# A nanobody against a bacterial peptidoglycan-binding protein

The starting design is a nanobody that lies across a largely hydrophobic face of beta strands on its target, a peptidoglycan-binding protein from Gammaproteobacteria.

Target sequence: MEGLIIDVPRGVTQIGALDVVTLNRGRRDGLLEGNVLAVIKTGETVRDRQTGEPLKIPDEAAGWLMVFRSYDRLSYGLVLKATRSLAVLDKVRNP

Starting nanobody: QVQLVESGGGLVQAGGSLRLSCAASESLSSLILVGWFRQAPGPEREFVATILISNGVTYYRNSVKGRFTISRDNAKNTVYLQMNNMKPEDTAVYYCAAVAEIVTNPNRVKRYWGQGTQVTVSS

Co-folded model of the target and the binder:
Amino acid sequence: MEGLIIDVPRGVTQIGALDVVTLNRGRRDGLLEGNVLAVIKTGETVRDRQTGEPLKIPDEAAGWLMVFRSYDRLSYGLVLKATRSLAVLDKVRNP
Amino acid sequence: QVQLVESGGGLVQAGGSLRLSCAASESLSSLILVGWFRQAPGPEREFVATILISNGVTYYRNSVKGRFTISRDNAKNTVYLQMNNMKPEDTAVYYCAAVAEIVTNPNRVKRYWGQGTQVTVSS
């Protein structure tokens, strides 16, 4: 299962433990209350200015969350830990 | 307004066991989740264990899996952390946390923390 964060708390400096995020996946996608997901920052591809070669910056885990409410096509998760600030369009997937 | 009162902290020898209790001032059924966090000397509290109230599903920090067990007693409005085979690195102040929904806004929550209880594991 792979999905995205589509809403995060506003007005905070950094999204962290026990903050709520909204996911664009729900029961129809196999997400149930108690499921734990990893939050992933997708690495960008940059160009080496000296060689012209594209370089992929690796994806990085940014935290994990537990789903506490699941509807058909969306769900809410509680952050258990975040090592980076979580944001809309961050990827979520099975750990 | 939910109040959380931790108890059961203290000094224990390595390999020993300790059980923490977190008594909530309201029914656990009004909460989404209860969990334990801990803070050793250093900058951040670390996640230890959680229990989702609706279905009893638990999740643990990897370093405590198989040694710690979170459980609940709904009749007493209390969540427990049973800590077995304790190690010096488990030494920390342990905090109970609870999460409740804001009634009119299901994508927002209210967070509550206890006062903390010291756990010290001697080598």

Numbering runs sequentially along each chain, without an antibody numbering scheme. Nothing here is measured: every structure and every effect on binding is a prediction.

In the binder's CDR1 loop, I32 and L33 rest on target F68 and L78, respectively. CDR2 covers target E33, G34, V36, M66, F68 and L80, and hydrogen-bonds to E33. CDR3 reaches target L18, V20, Y76 and L78 and forms salt bridges with D19 and R69. The binder's framework adds F37 and W113 against target L18, and F47 against L80.

Each mutant is built on the current lead, the best design so far, and compared with it.

## CDR3 near target Y76 and R69

What consequence does N to A at position 107 have for binding? None is predicted, so the starting design remains the lead. Alanine touches target Y76 just as asparagine does, which suggests that the amide adds little.

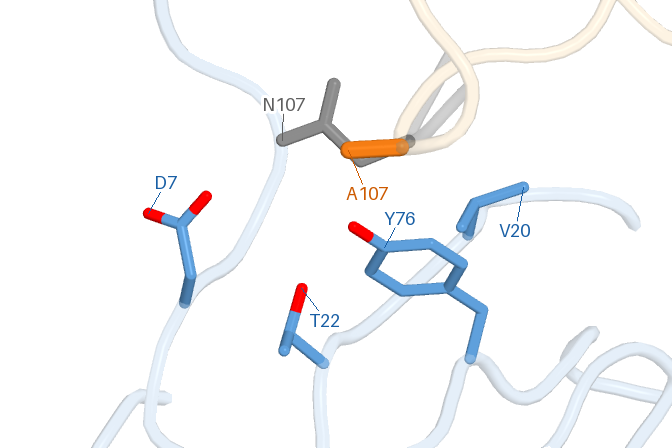
Binder N to A at position 107, with the old side chain gray, the new one orange, and target D7, V20, T22 and Y76 blue. In every panel, a dashed line is a polar contact in that particular model; the text counts only contacts that most of the models share.

What is the expected affinity change for E to L at position 101? An increase, and this mutant becomes the current lead. Glutamate's salt bridge with target R69 goes, as does the hydrogen bond from binder P106's backbone to R69, while leucine settles against target F68. Nonpolar contact may be worth more here than a charge pair that competes with water.

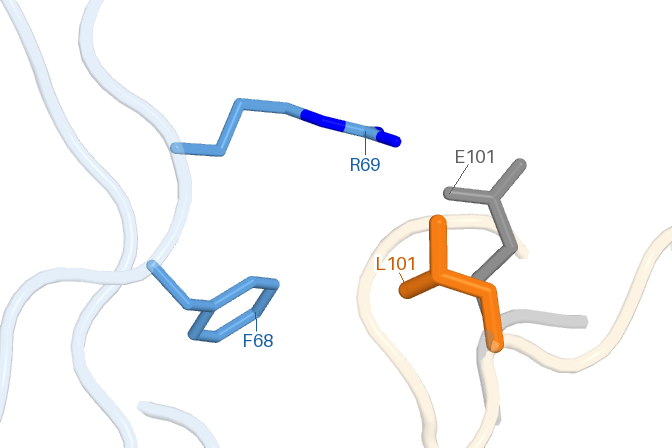
E to L at position 101, beside target F68 and R69.

## CDR2 near target E33 and G34

Would a mutant with V to A at position 57 beat the current lead? Probably not; it is predicted to fall short. Valine lies against target G34, which alanine only grazes. Glycine has no side chain to reach back, so the smaller residue may leave a gap that a new contact between binder L101 and target R69 does not offset.

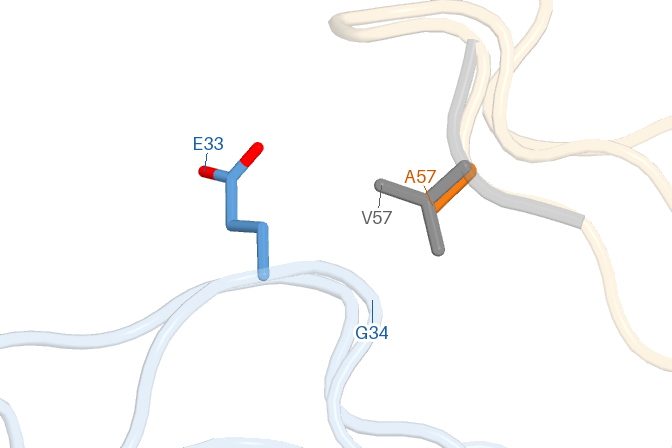
V to A at position 57, beside target E33 and G34.

What does S to L at position 54 do to the strength of the complex? It weakens it greatly in the prediction, which finds no reliable binding arrangement. Serine hydrogen-bonds to target E33. Leucine cannot, and it would plausibly crowd that carboxylate with a greasy group.

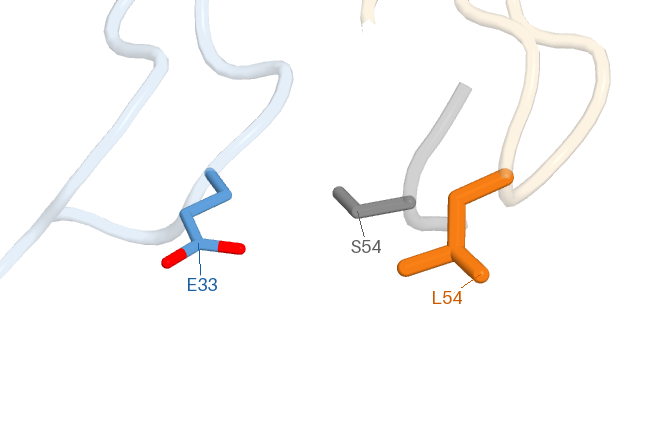
S to L at position 54, beside target E33.

## CDR1 and the far end of CDR3

Which way does affinity shift with L to F at position 33 and R to M at position 111? Sharply downward, by prediction, with no dependable placement of the binder. In the lead, L33 touches target L78, while R111 lies against target L18, hydrogen-bonds to its backbone and pairs with D19. The added bulk or the lost charge could be responsible, and this mutant cannot separate them.

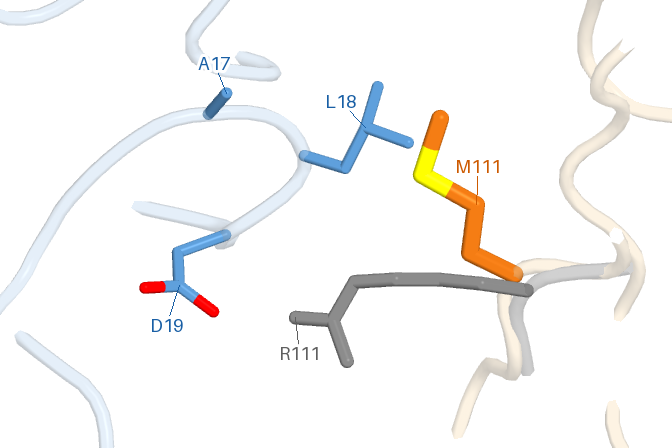
R to M at position 111, laid onto the earlier design's pose, with target A17, L18 and D19.

How does R to N at position 108 affect binding? It is predicted to stay about the same, and the lead is kept. Neither side chain holds a lasting contact with the target. Neighboring binder N107 loses touch with target Y76, at no evident cost.

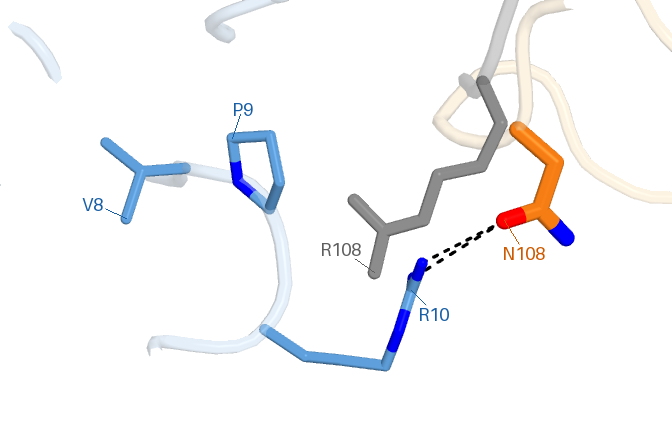
R to N at position 108, near target V8, P9 and R10.

What affinity change should we expect from R to Y at position 111? A large decrease, and the modelled complex has no trustworthy arrangement. Tyrosine cannot replace arginine's salt bridge with target D19, and its rigid ring may fit poorly beside L18. This site appears to need a flexible, positively charged side chain.

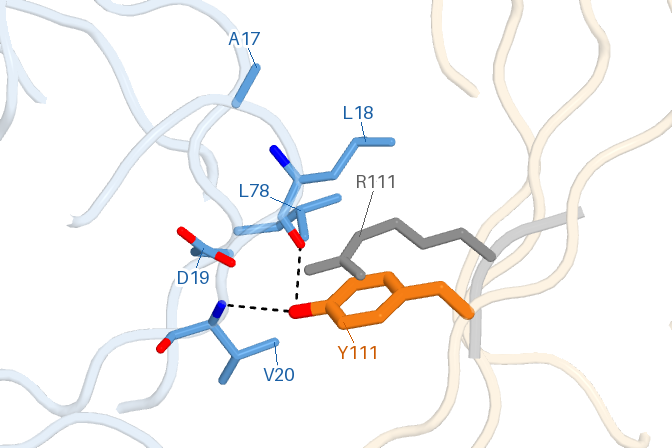
R to Y at position 111, with target A17, L18, D19, V20 and L78.

## CDR2 over target E33, M66 and F68

If built, would L to F at position 52 outdo the current lead? Probably not; its predicted binding is weaker. Phenylalanine touches the same target residues as leucine: E33, M66 and F68. Binder F37 gains target A17 and binder V109 gains F68, but S54 loses its hydrogen bond to target E33. The ring may be nudging the loop out of place.

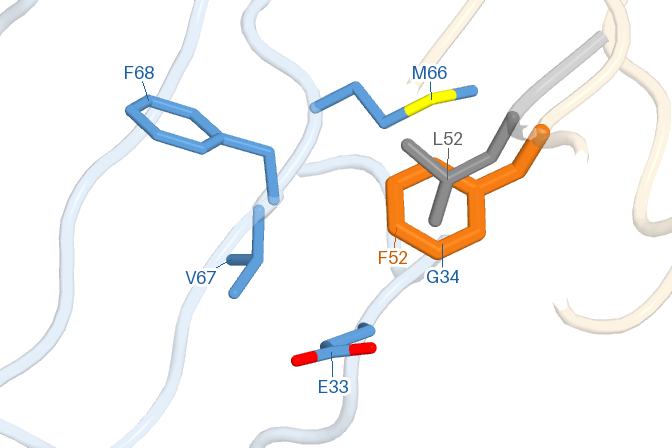
L to F at position 52, with target E33, G34, M66, V67 and F68.

What do S to Y at position 54 and V to I at position 57 do to the complex? They are predicted to weaken it severely, leaving its geometry uncertain. Both enlarge residues that sit close to the target, at E33 and G34. The earlier leucine at 54 makes tyrosine a suspect, but isoleucine's share is unknown.

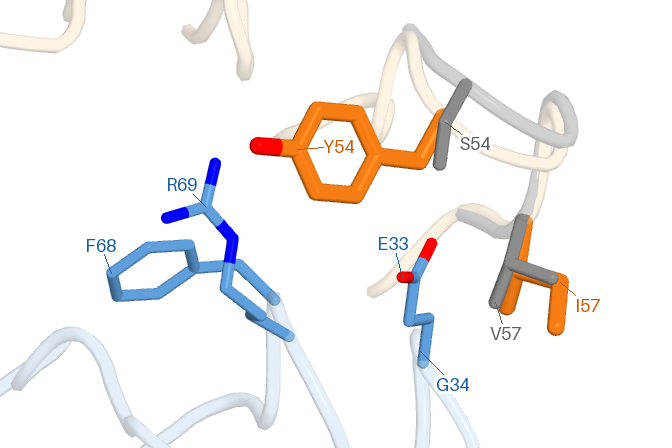
S to Y at position 54 and V to I at position 57, laid onto the earlier design's pose, with target E33, G34, F68 and R69.

## Around target L18, V20 and L78

In which direction do N to A at position 107 and R to K at position 111 move affinity? Strongly upward, the prediction says, and both changes join the lead. A107 keeps the contact with target Y76. K111 keeps the contact with target L18 and the salt bridge with D19, but drops the hydrogen bond to L18's backbone.

These contacts do not explain the gain. The alanine alone was neutral in the starting design, which points toward lysine, but lysine is never tested alone and the changes may work together.

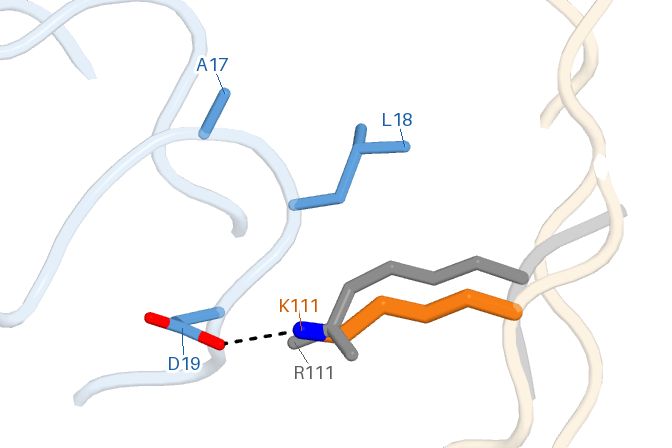
R to K at position 111, with target A17, L18 and D19.

What follows for binding from V to I at position 99 and V to W at position 109? It is predicted to become much weaker. I99 keeps target L78 but loses L18, while W109 spreads from target V20 onto F68 and Y76. Elsewhere, binder N55 loses its hydrogen bond to target E33's backbone, and binder V57 and A107 lose G34 and Y76. The extra bulk may shift the whole binder, though neither change is isolated.

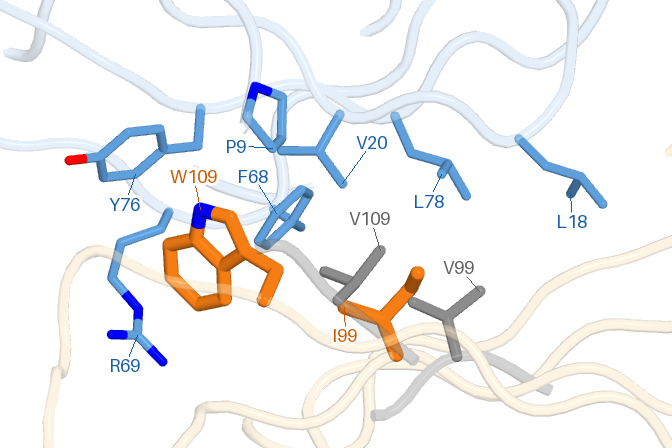
V to I at position 99 and V to W at position 109, with target L18, V20, F68, Y76 and L78.

What is expected of affinity with T to S at position 50 and L to Y at position 101? A decrease. Serine nearly loses threonine's contact with target M66. Tyrosine lies against target F68 and R69, which leucine now only brushes, and hydrogen-bonds to R69, but binder P106 leaves target Y76. The gains at 101 apparently do not cover the losses, and either change could be the cause.

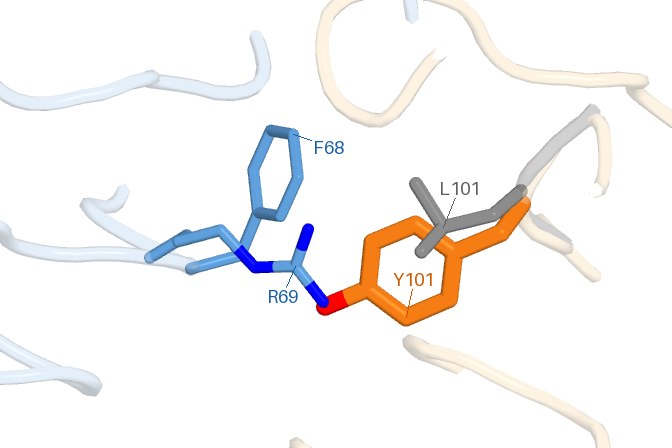
L to Y at position 101, with target F68 and R69.

Would L to A at position 33 bind better than the current lead? Probably not; it is expected to bind less well. Leucine rests on target L78, which alanine scarcely reaches, so the change likely leaves a hollow in the hydrophobic contact.

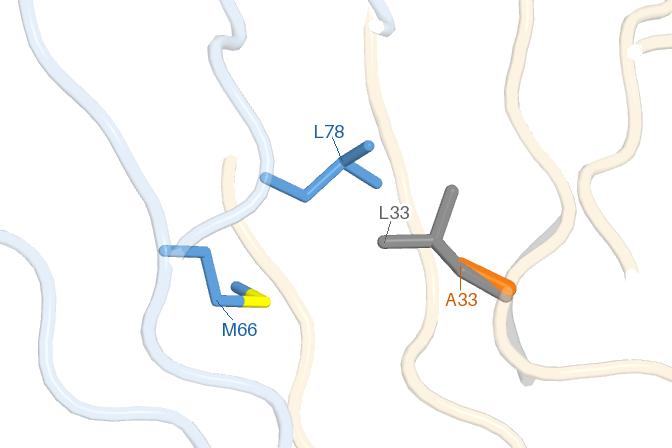
L to A at position 33, with target M66 and L78.

What does R to K at position 108 do to the complex? It weakens it, according to the prediction. Neither residue engages the target consistently, although binder P106 loses target Y76. An indirect effect on the loop is possible, but asparagine was tolerated here earlier, and the contacts offer no clear explanation.

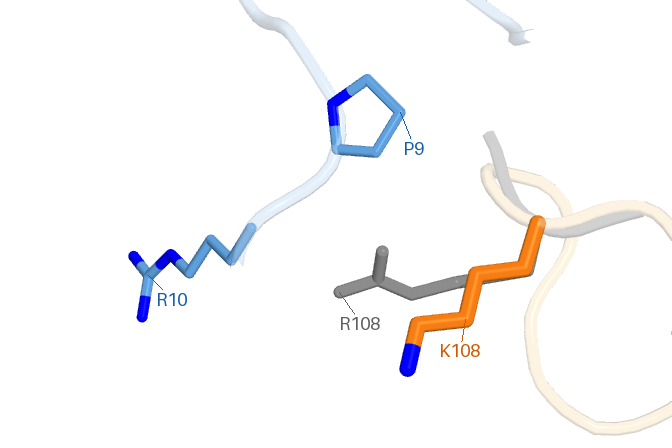
R to K at position 108, near target P9 and R10.

Which way does V to M at position 109 push affinity? Steeply downward, as computed. Methionine keeps valine's contact with target V20 and adds F68, so lost contacts cannot explain the drop. Together with the tryptophan mutant, it suggests that this space suits a compact side chain.

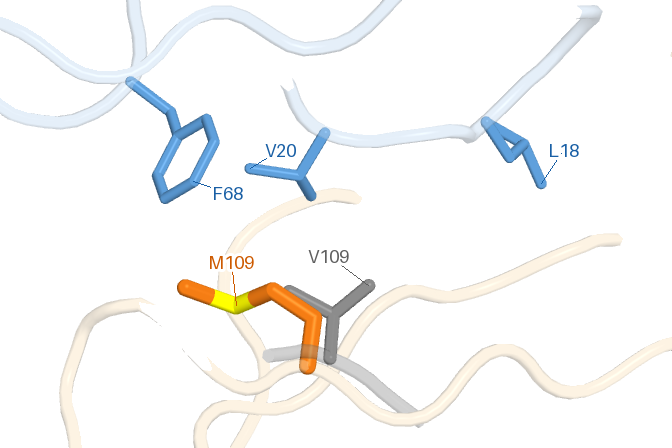
V to M at position 109, with target L18, V20 and F68.

## The three loops around target F68

What consequence does I to Y at position 32 have? Predicted binding becomes far weaker. Tyrosine still touches target F68, but binder L52 loses target E33 and F68, and binder T50 loses M66. CDR3 meanwhile gains contacts with target F68 and Y71. The larger ring seems to displace CDR2.

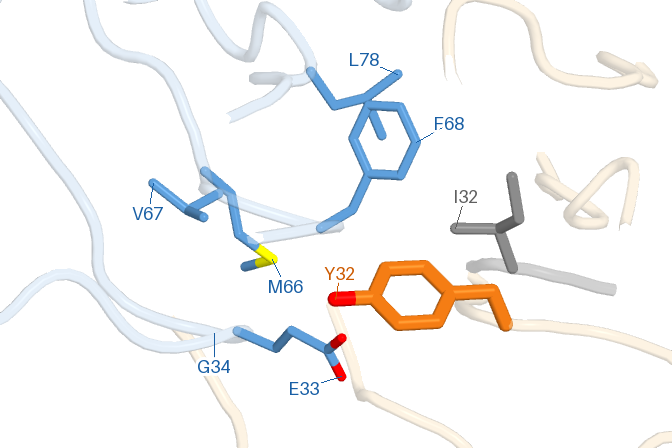
I to Y at position 32, with target E33, M66, F68 and L78.

What is the expected effect on affinity of L to W at position 52? A large decrease. Tryptophan adds target G34 and M66 to leucine's E33 and F68, and CDR3 gains target F68 and Y71. However, binder L33 loses target L78, T50 loses M66, and S54 loses its hydrogen bond to E33. With phenylalanine costly and tryptophan costlier, size is the likely problem.

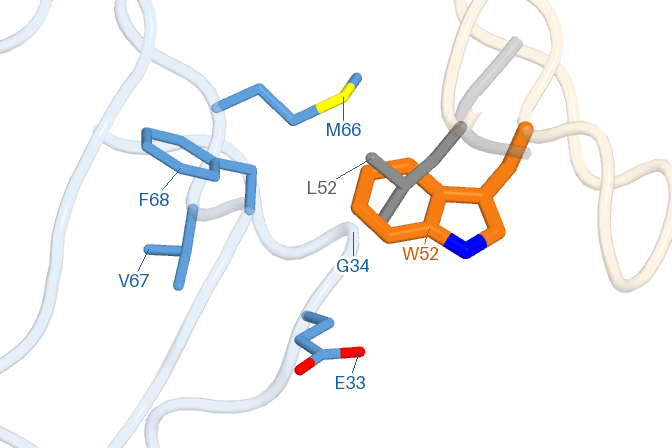
L to W at position 52, with target E33, G34, M66, V67 and F68.

Would V to G at position 103, in CDR3, beat the current lead? Most likely, yes: predicted binding improves, and this mutant becomes the lead. Neither residue stays in contact with the target, so the contacts give no reason. Glycine may let the loop adopt a more comfortable shape.

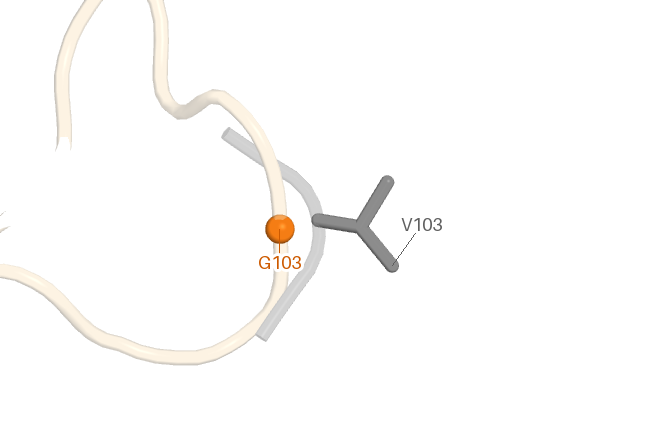
V to G at position 103, with no target residue close enough to be drawn.

What does V to A at position 57 do to the complex in this lead? Nothing notable is predicted, and valine stays. Alanine again gives up a firm contact with target G34, only skimming it and M66. The same change was harmful earlier, so any cost of that gap seems to depend on the rest of the design.

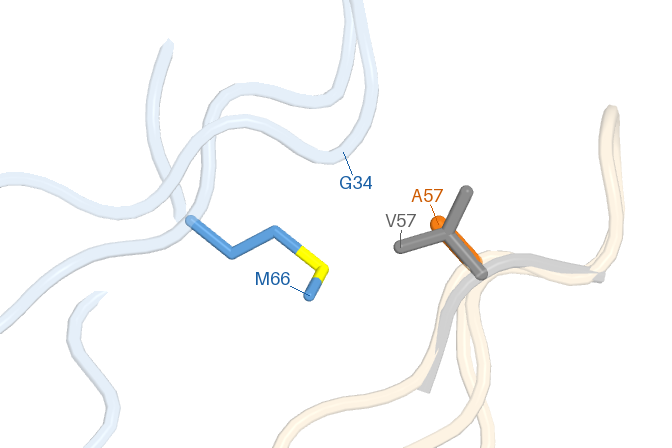
V to A at position 57, with target G34 and M66.

## What this target wants from a binder

The best design carries E to L at position 101, V to G at 103, N to A at 107 and R to K at 111. It is predicted to bind far better than the start, with a confidently modelled interface.

Final nanobody: QVQLVESGGGLVQAGGSLRLSCAASESLSSLILVGWFRQAPGPEREFVATILISNGVTYYRNSVKGRFTISRDNAKNTVYLQMNNMKPEDTAVYYCAAVALIGTNPARVKKYWGQGTQVTVSS

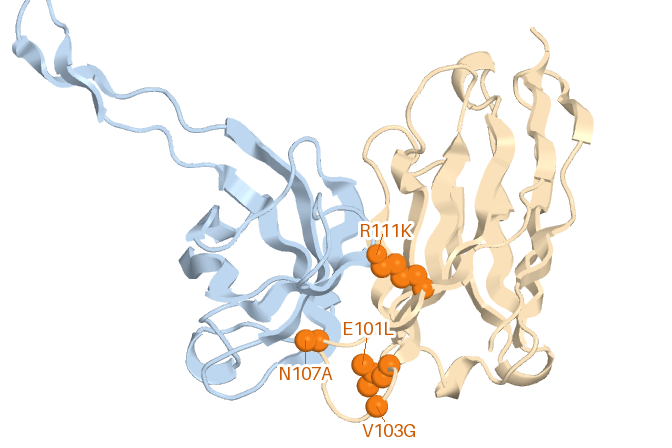
The final complex, with the target pale blue, the binder pale orange and the side chains that differ from the start as orange spheres.

The predictions favor modestly sized aliphatic residues over the target's hydrophobic face: binder I32 and L52 on target F68, L33 and V99 on L78, and V109 on V20. Binder P106 and A107 cover target Y76. The binder's aromatics, never varied here, complete the surface, with F37 and W113 on target L18, and F47 and Y59 on L80.

At the polar edges, they favor a small hydrogen-bonding serine at binder position 54 which, along with N55, holds target E33. They also favor a positive charge at 111 facing target D19, with lysine in the best design. Leucine is preferred to glutamate at 101, so the salt bridge to target R69 appears dispensable, and glycine is preferred to valine at 103.

The predictions argue against the bulkier residues tried at 32, 52, 54 and 109, against shrinking L33, and against giving up the charge at 111. On this target, a larger side chain often adds contacts of its own while its neighbors lose theirs, and predicted binding falls.